# Designing a minibinder against a YdhG-like protein

The target is a YdhG-like domain-containing protein from Chitinophagaceae.

Target sequence: MENKTKFTTTDEYMATLPIESVLRAREMREIIRKAVPAATEVISYNMPAFKLDKVLVWFAGYKAHVGFYPGGTAIAVFQDDLTAYKTSKGAIQFPLDKPLPVSLINKIVKYRIKEMATPSAVKKVKSQK

Starting binder: QEEEEEEEDDEEELEIMQDMLVDLMDAVKAGGDSGDETYKILKERAKILQEIIEEVLKKRAQQ

A model of the two together, with the target as the first chain:
């Protein structure tokens, strides 16, 4: 495992992950990448994130879970689907003893995209590369 | 491409940062039996995030 504690790219972050979660974290990254191909992968607050005009979601890999951080509104909207997971206002823990809920993650990411494009922010145009 | 901060993002992002720190601290505690290099790295990452959060909170306390 690499000793790096500050990151400039998502690839740098991924190289430091524990063996227990690295494949699951890669799966999370790929789920989000497919859900929002136009988003840029950045490091924000020293954590990997996906960004359009602003950050949509963060994620993290740990020894016992993958962290997913879509914000409090998204968690409240999907709370009935999240009863099996440890959650807080802005964070979800996906334990490594279960597969990732791919369909649910996709729905949450797409909800964040729609939330970003609310009527008050409708002037923001999705940009494709 | 750095995005400049926006007011709406500050409040939501602060909540997310605080919960990221809780997650990271949970991960540190989960690894504590072995005390390996991963544990040390995670502790340093938790310190970095905590410092970022403290700076944001200090800034908000000043308005």

Every structure and binding effect described here is computed rather than measured.

## 1. E15Q + I16L + M20P

This variant underperforms the starting design in silico and cannot be placed reliably on the target. Originally, binder Glu15 pairs with target Lys89, while binder Ile16 and Met20 share the target's Trp58. Proline lacks the backbone NH a helix needs, so Pro20 may disrupt helix 1.

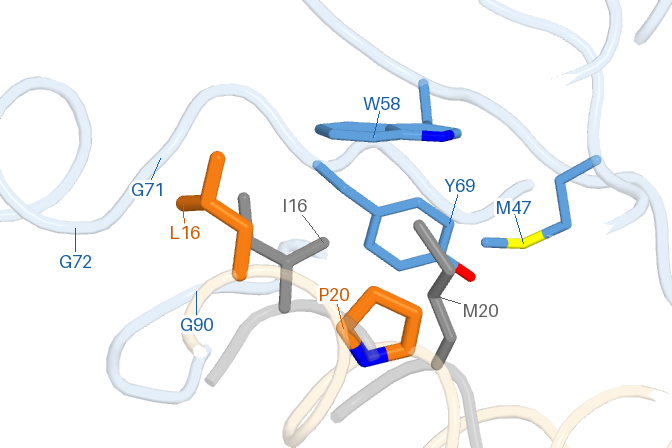
M20P and I16L near target Met47, Trp58, Tyr69 and Gly71, with old side chains gray, new ones orange and target residues blue. Each close-up shows one of several predicted models, with close polar atoms joined by dashes; the discussion ignores those that don't recur across predictions.

## 2. E15D + I52F

The pair is predicted to bind more tightly and becomes the best design so far. Binder Asp15 touches target Lys89 without the earlier salt bridge. Binder Phe52, like the isoleucine before it, meets target Tyr45. An aromatic ring may cover that tyrosine better, though neither replacement is tested alone.

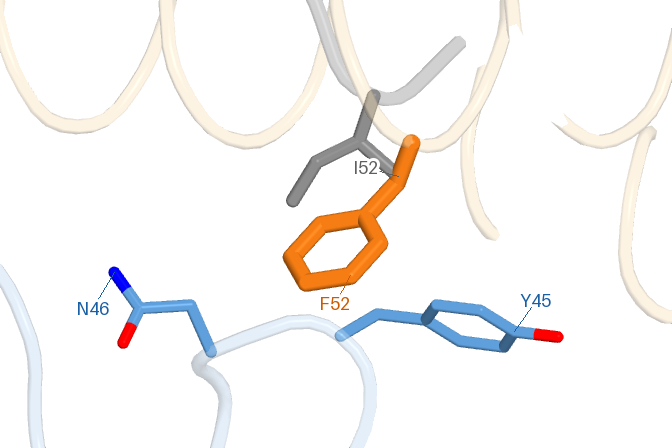
I52F beside target Tyr45 and Asn46.

## 3. D19N + E37R + I48T

These replacements underperform in silico. Binder Asn19 keeps hydrogen bonds to target Ser88 and Gly90 but loses those to the Lys89 and Ala91 backbone. The smaller Thr48 retains target Asn46 and gives up Thr5 and Lys6. Binder Arg37 reaches the target's N-terminus, apparently without compensating.

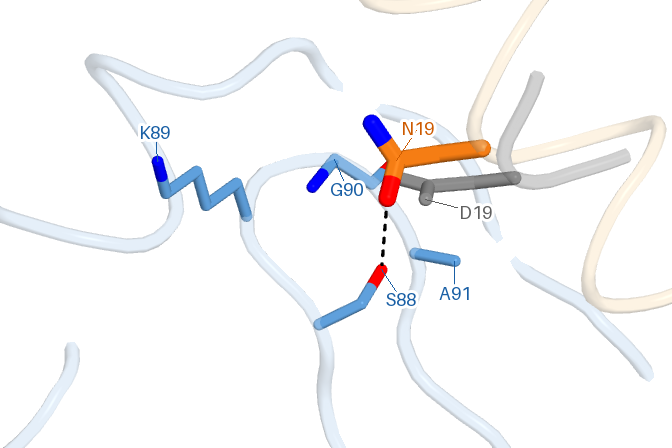
D19N at the target loop from Ser88 to Ala91.

## 4. E5G + E6D + R45M

This combination outperforms in silico and is carried forward. Binder positions 5 and 6 make no lasting contact before or after. At binder position 45, arginine lies against target Thr5 and Phe7, whereas methionine lies against Phe7 and Tyr13. A flexible, uncharged chain plausibly suits this aromatic patch.

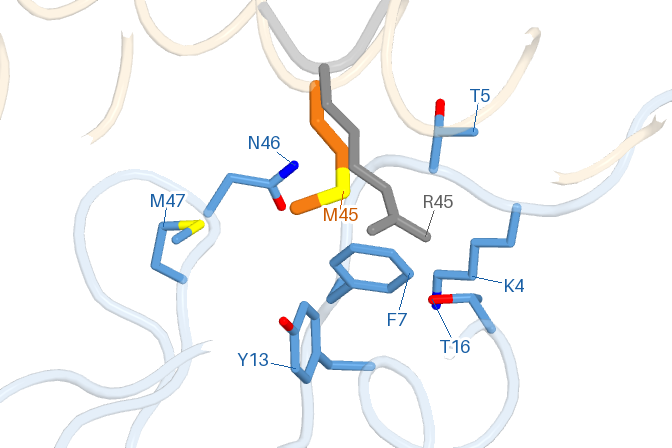
R45M among target Thr5, Phe7 and Tyr13.

## 5. E12Q + M20W

Predicted binding is weaker. Binder Gln12 keeps the glutamate's hydrogen bonds to target Gly72 and Thr73 but loses its charge and its contact with Gly71. Binder Trp20 meets target Met47, Trp58 and Tyr69, just as methionine does. The contacts change little, though the bulky ring may fit less comfortably.

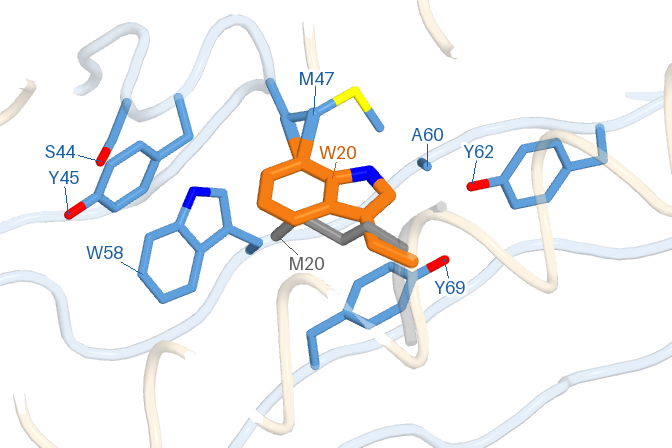
M20W facing target Met47, Trp58 and Tyr69.

## 6. E12D + L24K + M45K

The variant underperforms by a wide margin in silico, with no dependable binding arrangement. Aspartate shortens binder Glu12, which reaches target Gly72 and Thr73. The lysines put charges where binder Leu24 meets target Tyr62 and binder Met45 meets target Phe7 and Tyr13. Burying those charges is probably costly.

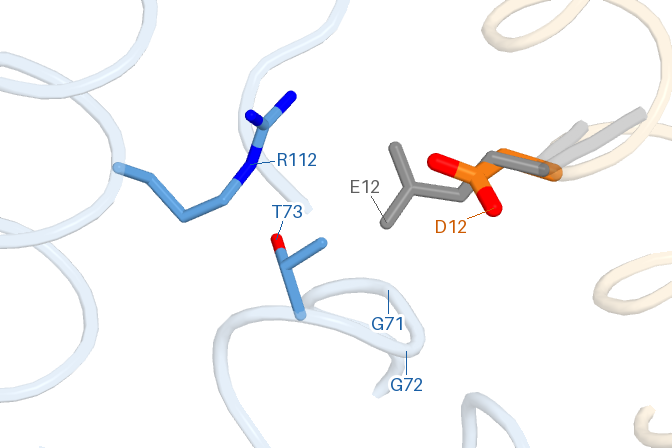
E12D near target Gly71, Gly72, Thr73 and Arg112.

## 7. D9Q + M17Y + M45S

This design is predicted to bind more weakly. Binder Gln9 cannot keep the salt bridge to target Lys54, while Tyr17 adds target Trp58 to its Tyr45 contact. Binder Ser45 hydrogen-bonds to target Asn46 but leaves Phe7 and Tyr13, likely a poor trade.

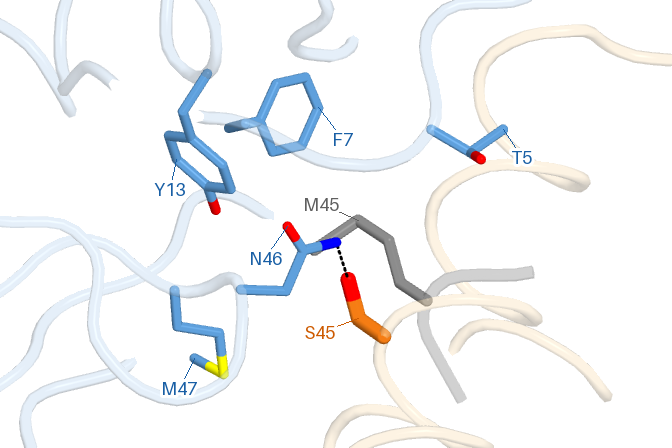
M45S near target Phe7, Tyr13 and Asn46.

## 8. E12S + L24V + M45A

Much weaker binding is predicted. All three binder side chains shrink. Val24 still touches target Tyr62, but Ser12 loses the hydrogen bonds to target Gly72 and Thr73, and Ala45 no longer reaches target Phe7 and Tyr13. Releasing widely separated attachment points together could explain the large drop.

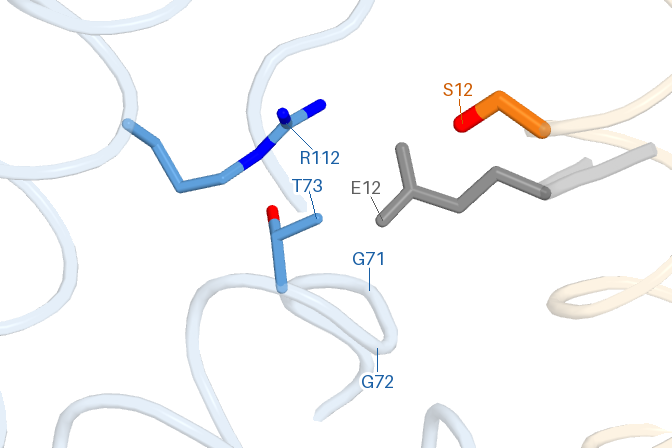
E12S near target Gly71, Gly72 and Thr73.

## 9. M20V

On its own, this replacement underperforms in silico. Binder Val20 keeps target Met47 and Tyr69 but loses Trp58, and binder Glu13 loses its hydrogen bond to target Tyr45. Valine is short, branched near the backbone and less favorable in helices, so it probably fills this site less well than methionine.

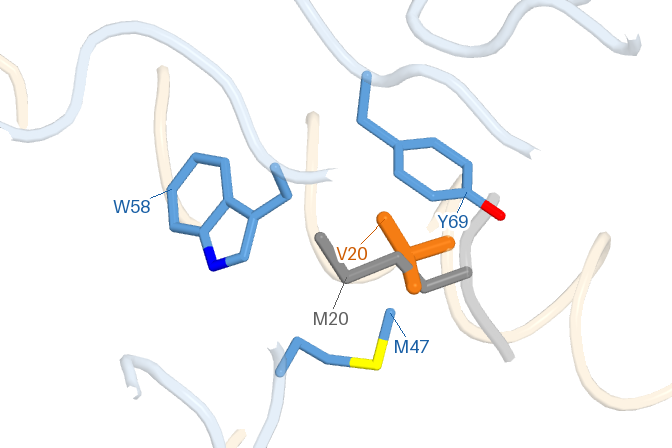
M20V opposite target Met47, Trp58 and Tyr69.

## 10. M45F

This single replacement is predicted to bind far more weakly. Phenylalanine might seem a natural partner for target Phe7 and Tyr13, yet binder Phe45 holds no stable contact and the binder shifts position. Hydrophobicity alone appears insufficient: the site may need methionine's slim, flexible shape.

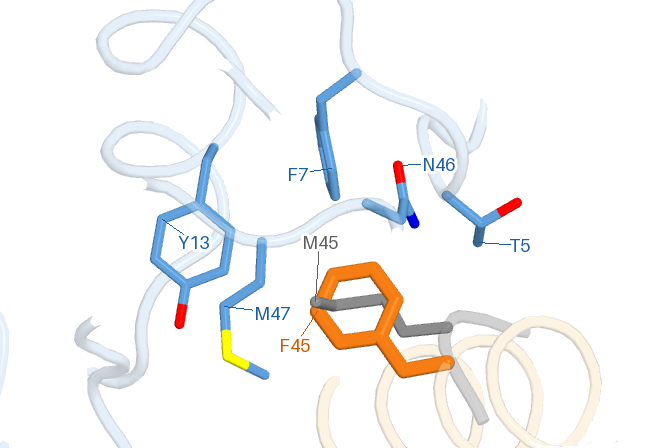
M45F near target Phe7, Tyr13 and Met47.

## 11. E4R + E12K + M20L

The trio underperforms in silico. Binder position 4 loses only a glancing contact with target Pro119. Binder Leu20 keeps methionine's partners and adds target Tyr45. The clearest loss is at binder position 12, where lysine cannot accept hydrogen bonds as glutamate does and detaches from target Gly72 and Thr73.

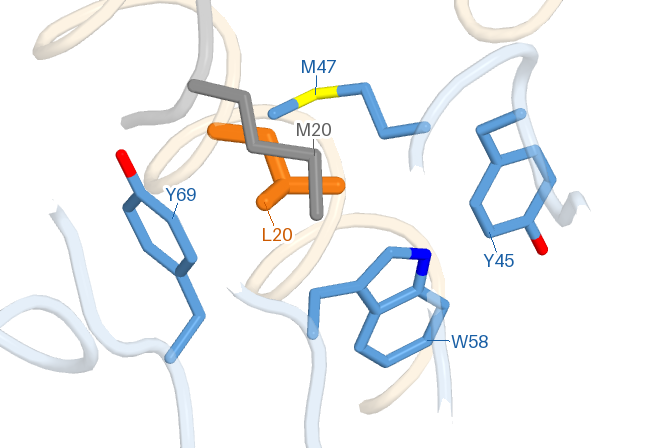
M20L among target Tyr45, Met47, Trp58 and Tyr69.

## 12. E4D + E13Q + M20L

Binding is predicted to weaken. Binder Asp4 stays clear of the target, and Leu20 again adds target Tyr45. Binder Gln13 touches that tyrosine but loses glutamate's hydrogen bond to it and the contact with Trp58. Leu20 is common to this step and the previous one, but its own effect is not isolated.

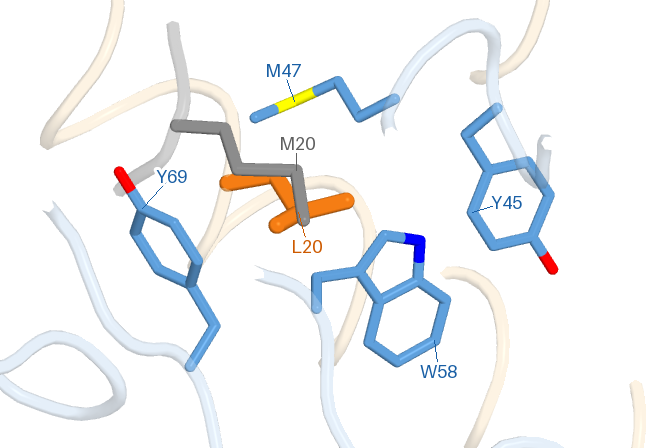
M20L with target Tyr45, Met47, Trp58 and Tyr69.

## 13. A27D + E37L + F52H

These replacements underperform in silico. Binder Asp27 goes beyond alanine's light touch on target Tyr62, adding a hydrogen bond to the Lys63 backbone. Binder Leu37 gives up a hydrogen bond to target Asn3, and His52 offers target Tyr45 a smaller, more polar ring than phenylalanine. Those costs may outweigh the gain.

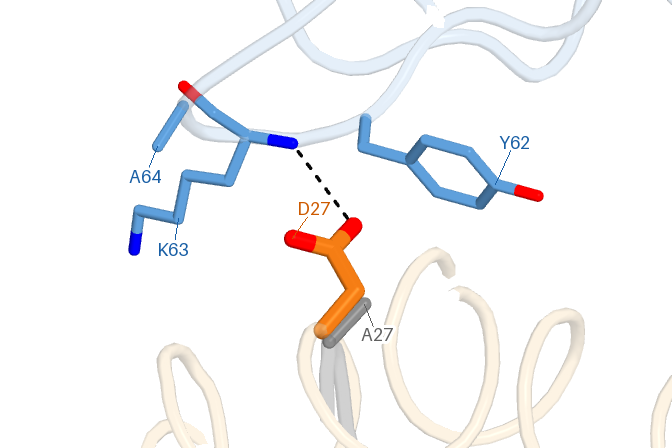
A27D beside target Tyr62, Lys63 and Ala64.

## 14. L42Y

Tighter binding is predicted, and this becomes the best design so far. Binder Leu42 has no persistent partner, whereas Tyr42 rests against target Tyr62 and hydrogen-bonds to the Gly61 backbone. Binder Asp36 also gains a salt bridge to target Lys63. The improvement belongs to this replacement, probably because tyrosine combines a ring with a far-reaching hydroxyl.

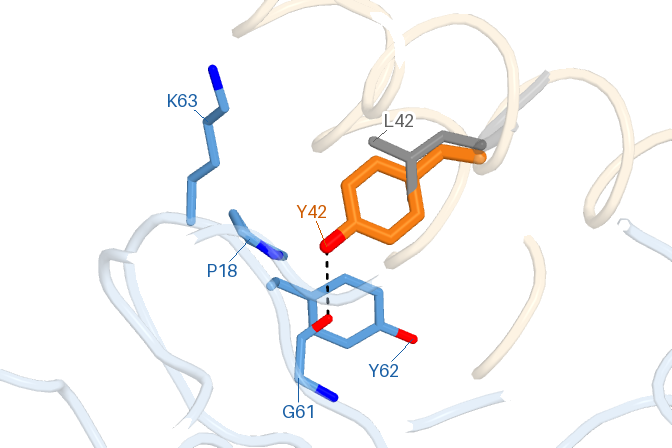
L42Y near target Pro18, Gly61, Tyr62 and Lys63.

## 15. D23S + L24A + Y42H

The variant underperforms heavily in silico, and the binder shifts on the target. Binder Ser23 loses aspartate's hydrogen bonds to target Tyr69 and Gln93. Ala24 leaves target Met47 and only grazes Tyr62, while His42 touches Tyr62 without bonding to Gly61. The shorter side chains seem to loosen this whole region.

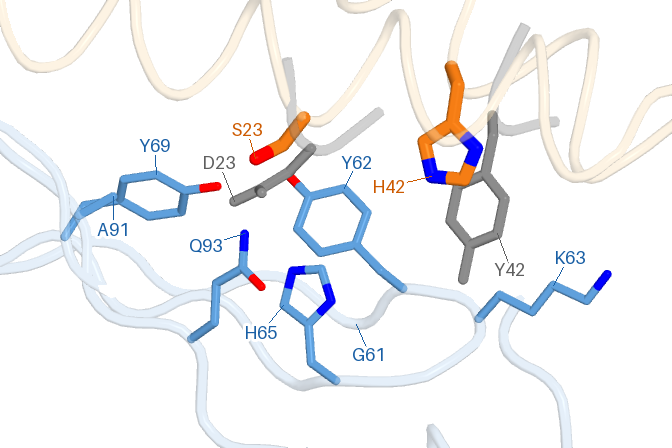
D23S and Y42H around target Gly61, Tyr62, Tyr69 and Gln93.

## 16. M17Q + D23E + L24Q

Predicted binding falls sharply, and no trustworthy complex emerges. Polar glutamines replace binder Met17, which covers target Tyr45, and Leu24, which covers target Met47 and Tyr62. Binder Glu23 keeps aspartate's charge, but its extra length may misplace the hydrogen bonds to target Tyr69 and Gln93.

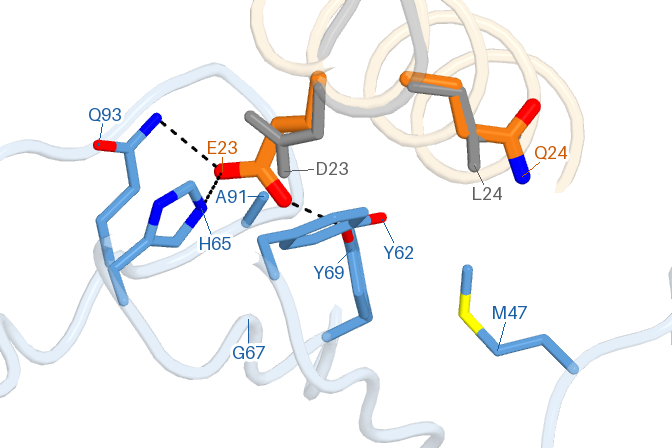
D23E and L24Q near target Met47, Tyr62, Tyr69 and Gln93.

## 17. D19A + T38N

The pair performs about the same in silico and is not kept. Binder Ala19 touches target Gly90 and Ala91 but loses all of aspartate's hydrogen bonds. Binder Asn38 keeps threonine's contact with target Pro18 and adds a bond to the Thr16 backbone. The effects may cancel, or both may be small.

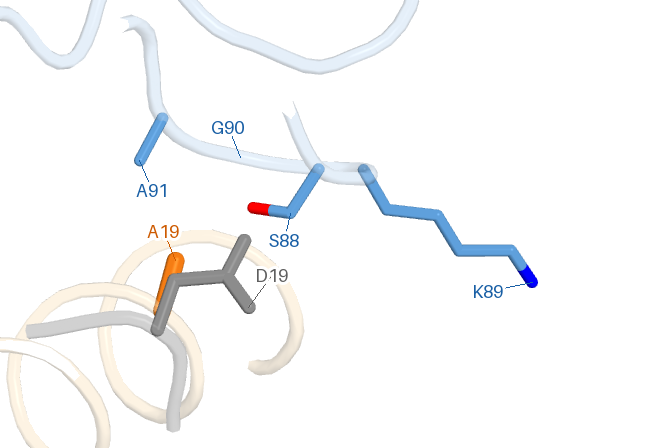
D19A beside target Ser88, Lys89, Gly90 and Ala91.

## 18. D9Y + E12P + M17E

This design is predicted to bind more weakly, in a shifted position. Binder Tyr9 loses the salt bridge to target Lys54, and Pro12 loses the bonds to target Gly72 and Thr73. Binder Glu17 adds a hydrogen bond to target Tyr45, which apparently cannot make up for them.

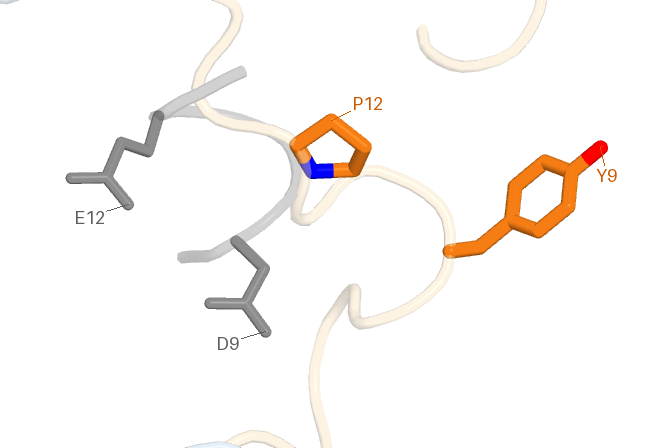
E12P and D9Y, with the old binder laid onto the new pose and no target residue close enough to draw.

## 19. M17L + G31T + T38N

The combination outperforms in silico and is kept. Binder Leu17 preserves the hydrophobic contact with target Tyr45, and Thr31 reaches target Lys63, where glycine has no partner. Binder Asn38 again bonds to the target's Thr16 backbone. The added contacts plausibly help, but their separate contributions are unknown.

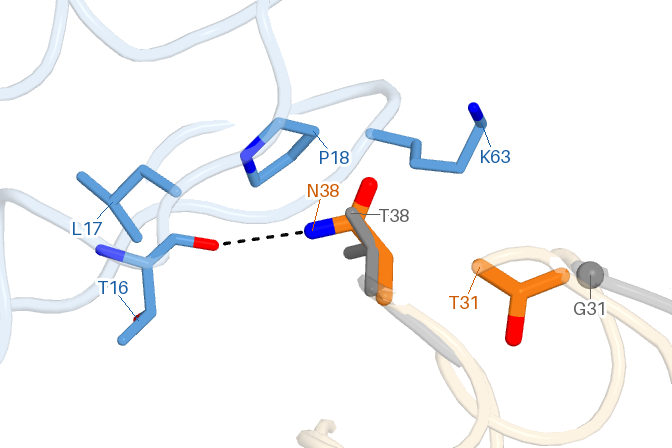
T38N and G31T near target Thr16, Pro18 and Lys63.

## What the predictions favor

The best design overall carries E5G + E6D + E15D + M17L + G31T + T38N + L42Y + R45M + I52F. It is predicted to bind far more tightly than the start, with a confidently modelled interface.

Final binder: QEEEGDEEDDEEELDILQDMLVDLMDAVKATGDSGDENYKIYKEMAKILQEFIEEVLKKRAQQ

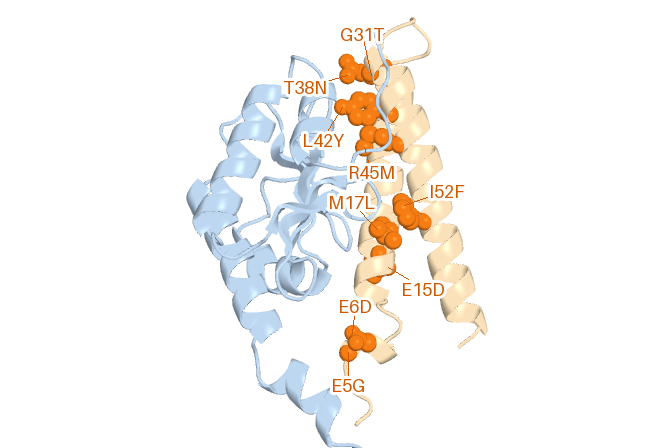
The final complex, with the target pale blue, the binder pale orange and side chains that differ from the start as orange spheres.

On binder helix 1, the predictions favor a hydrophobic core: Ile16 and Met20 against target Trp58 and Tyr69, Leu17 against target Tyr45, and Leu24 against target Tyr62. Acidic binder residues flank it. Glu12 bonds to target Gly72 and Thr73, Glu13 to Tyr45, and Asp23 to Tyr69 and Gln93. Every variant altering these acids underperforms, although always alongside other replacements. Binder Asp19 may be more negotiable.

On binder helix 2, they favor flexible Met45 against target Phe7 and Tyr13, and Tyr42 against target Gly61 and Tyr62. Single replacements support these two choices and Met20. Binder Phe52 on target Tyr45, Asn38 at target Thr16 and, back on helix 1, Thr31 at target Lys63 have support only in combination.

The predictions argue against valine at binder position 20 and phenylalanine at 45. Less directly, they disfavor proline within helix 1 and small, polar or charged side chains at 24 and 45. This target appears to want hydrophobic side chains that fit its aromatic surfaces closely, edged by polar groups of the right reach.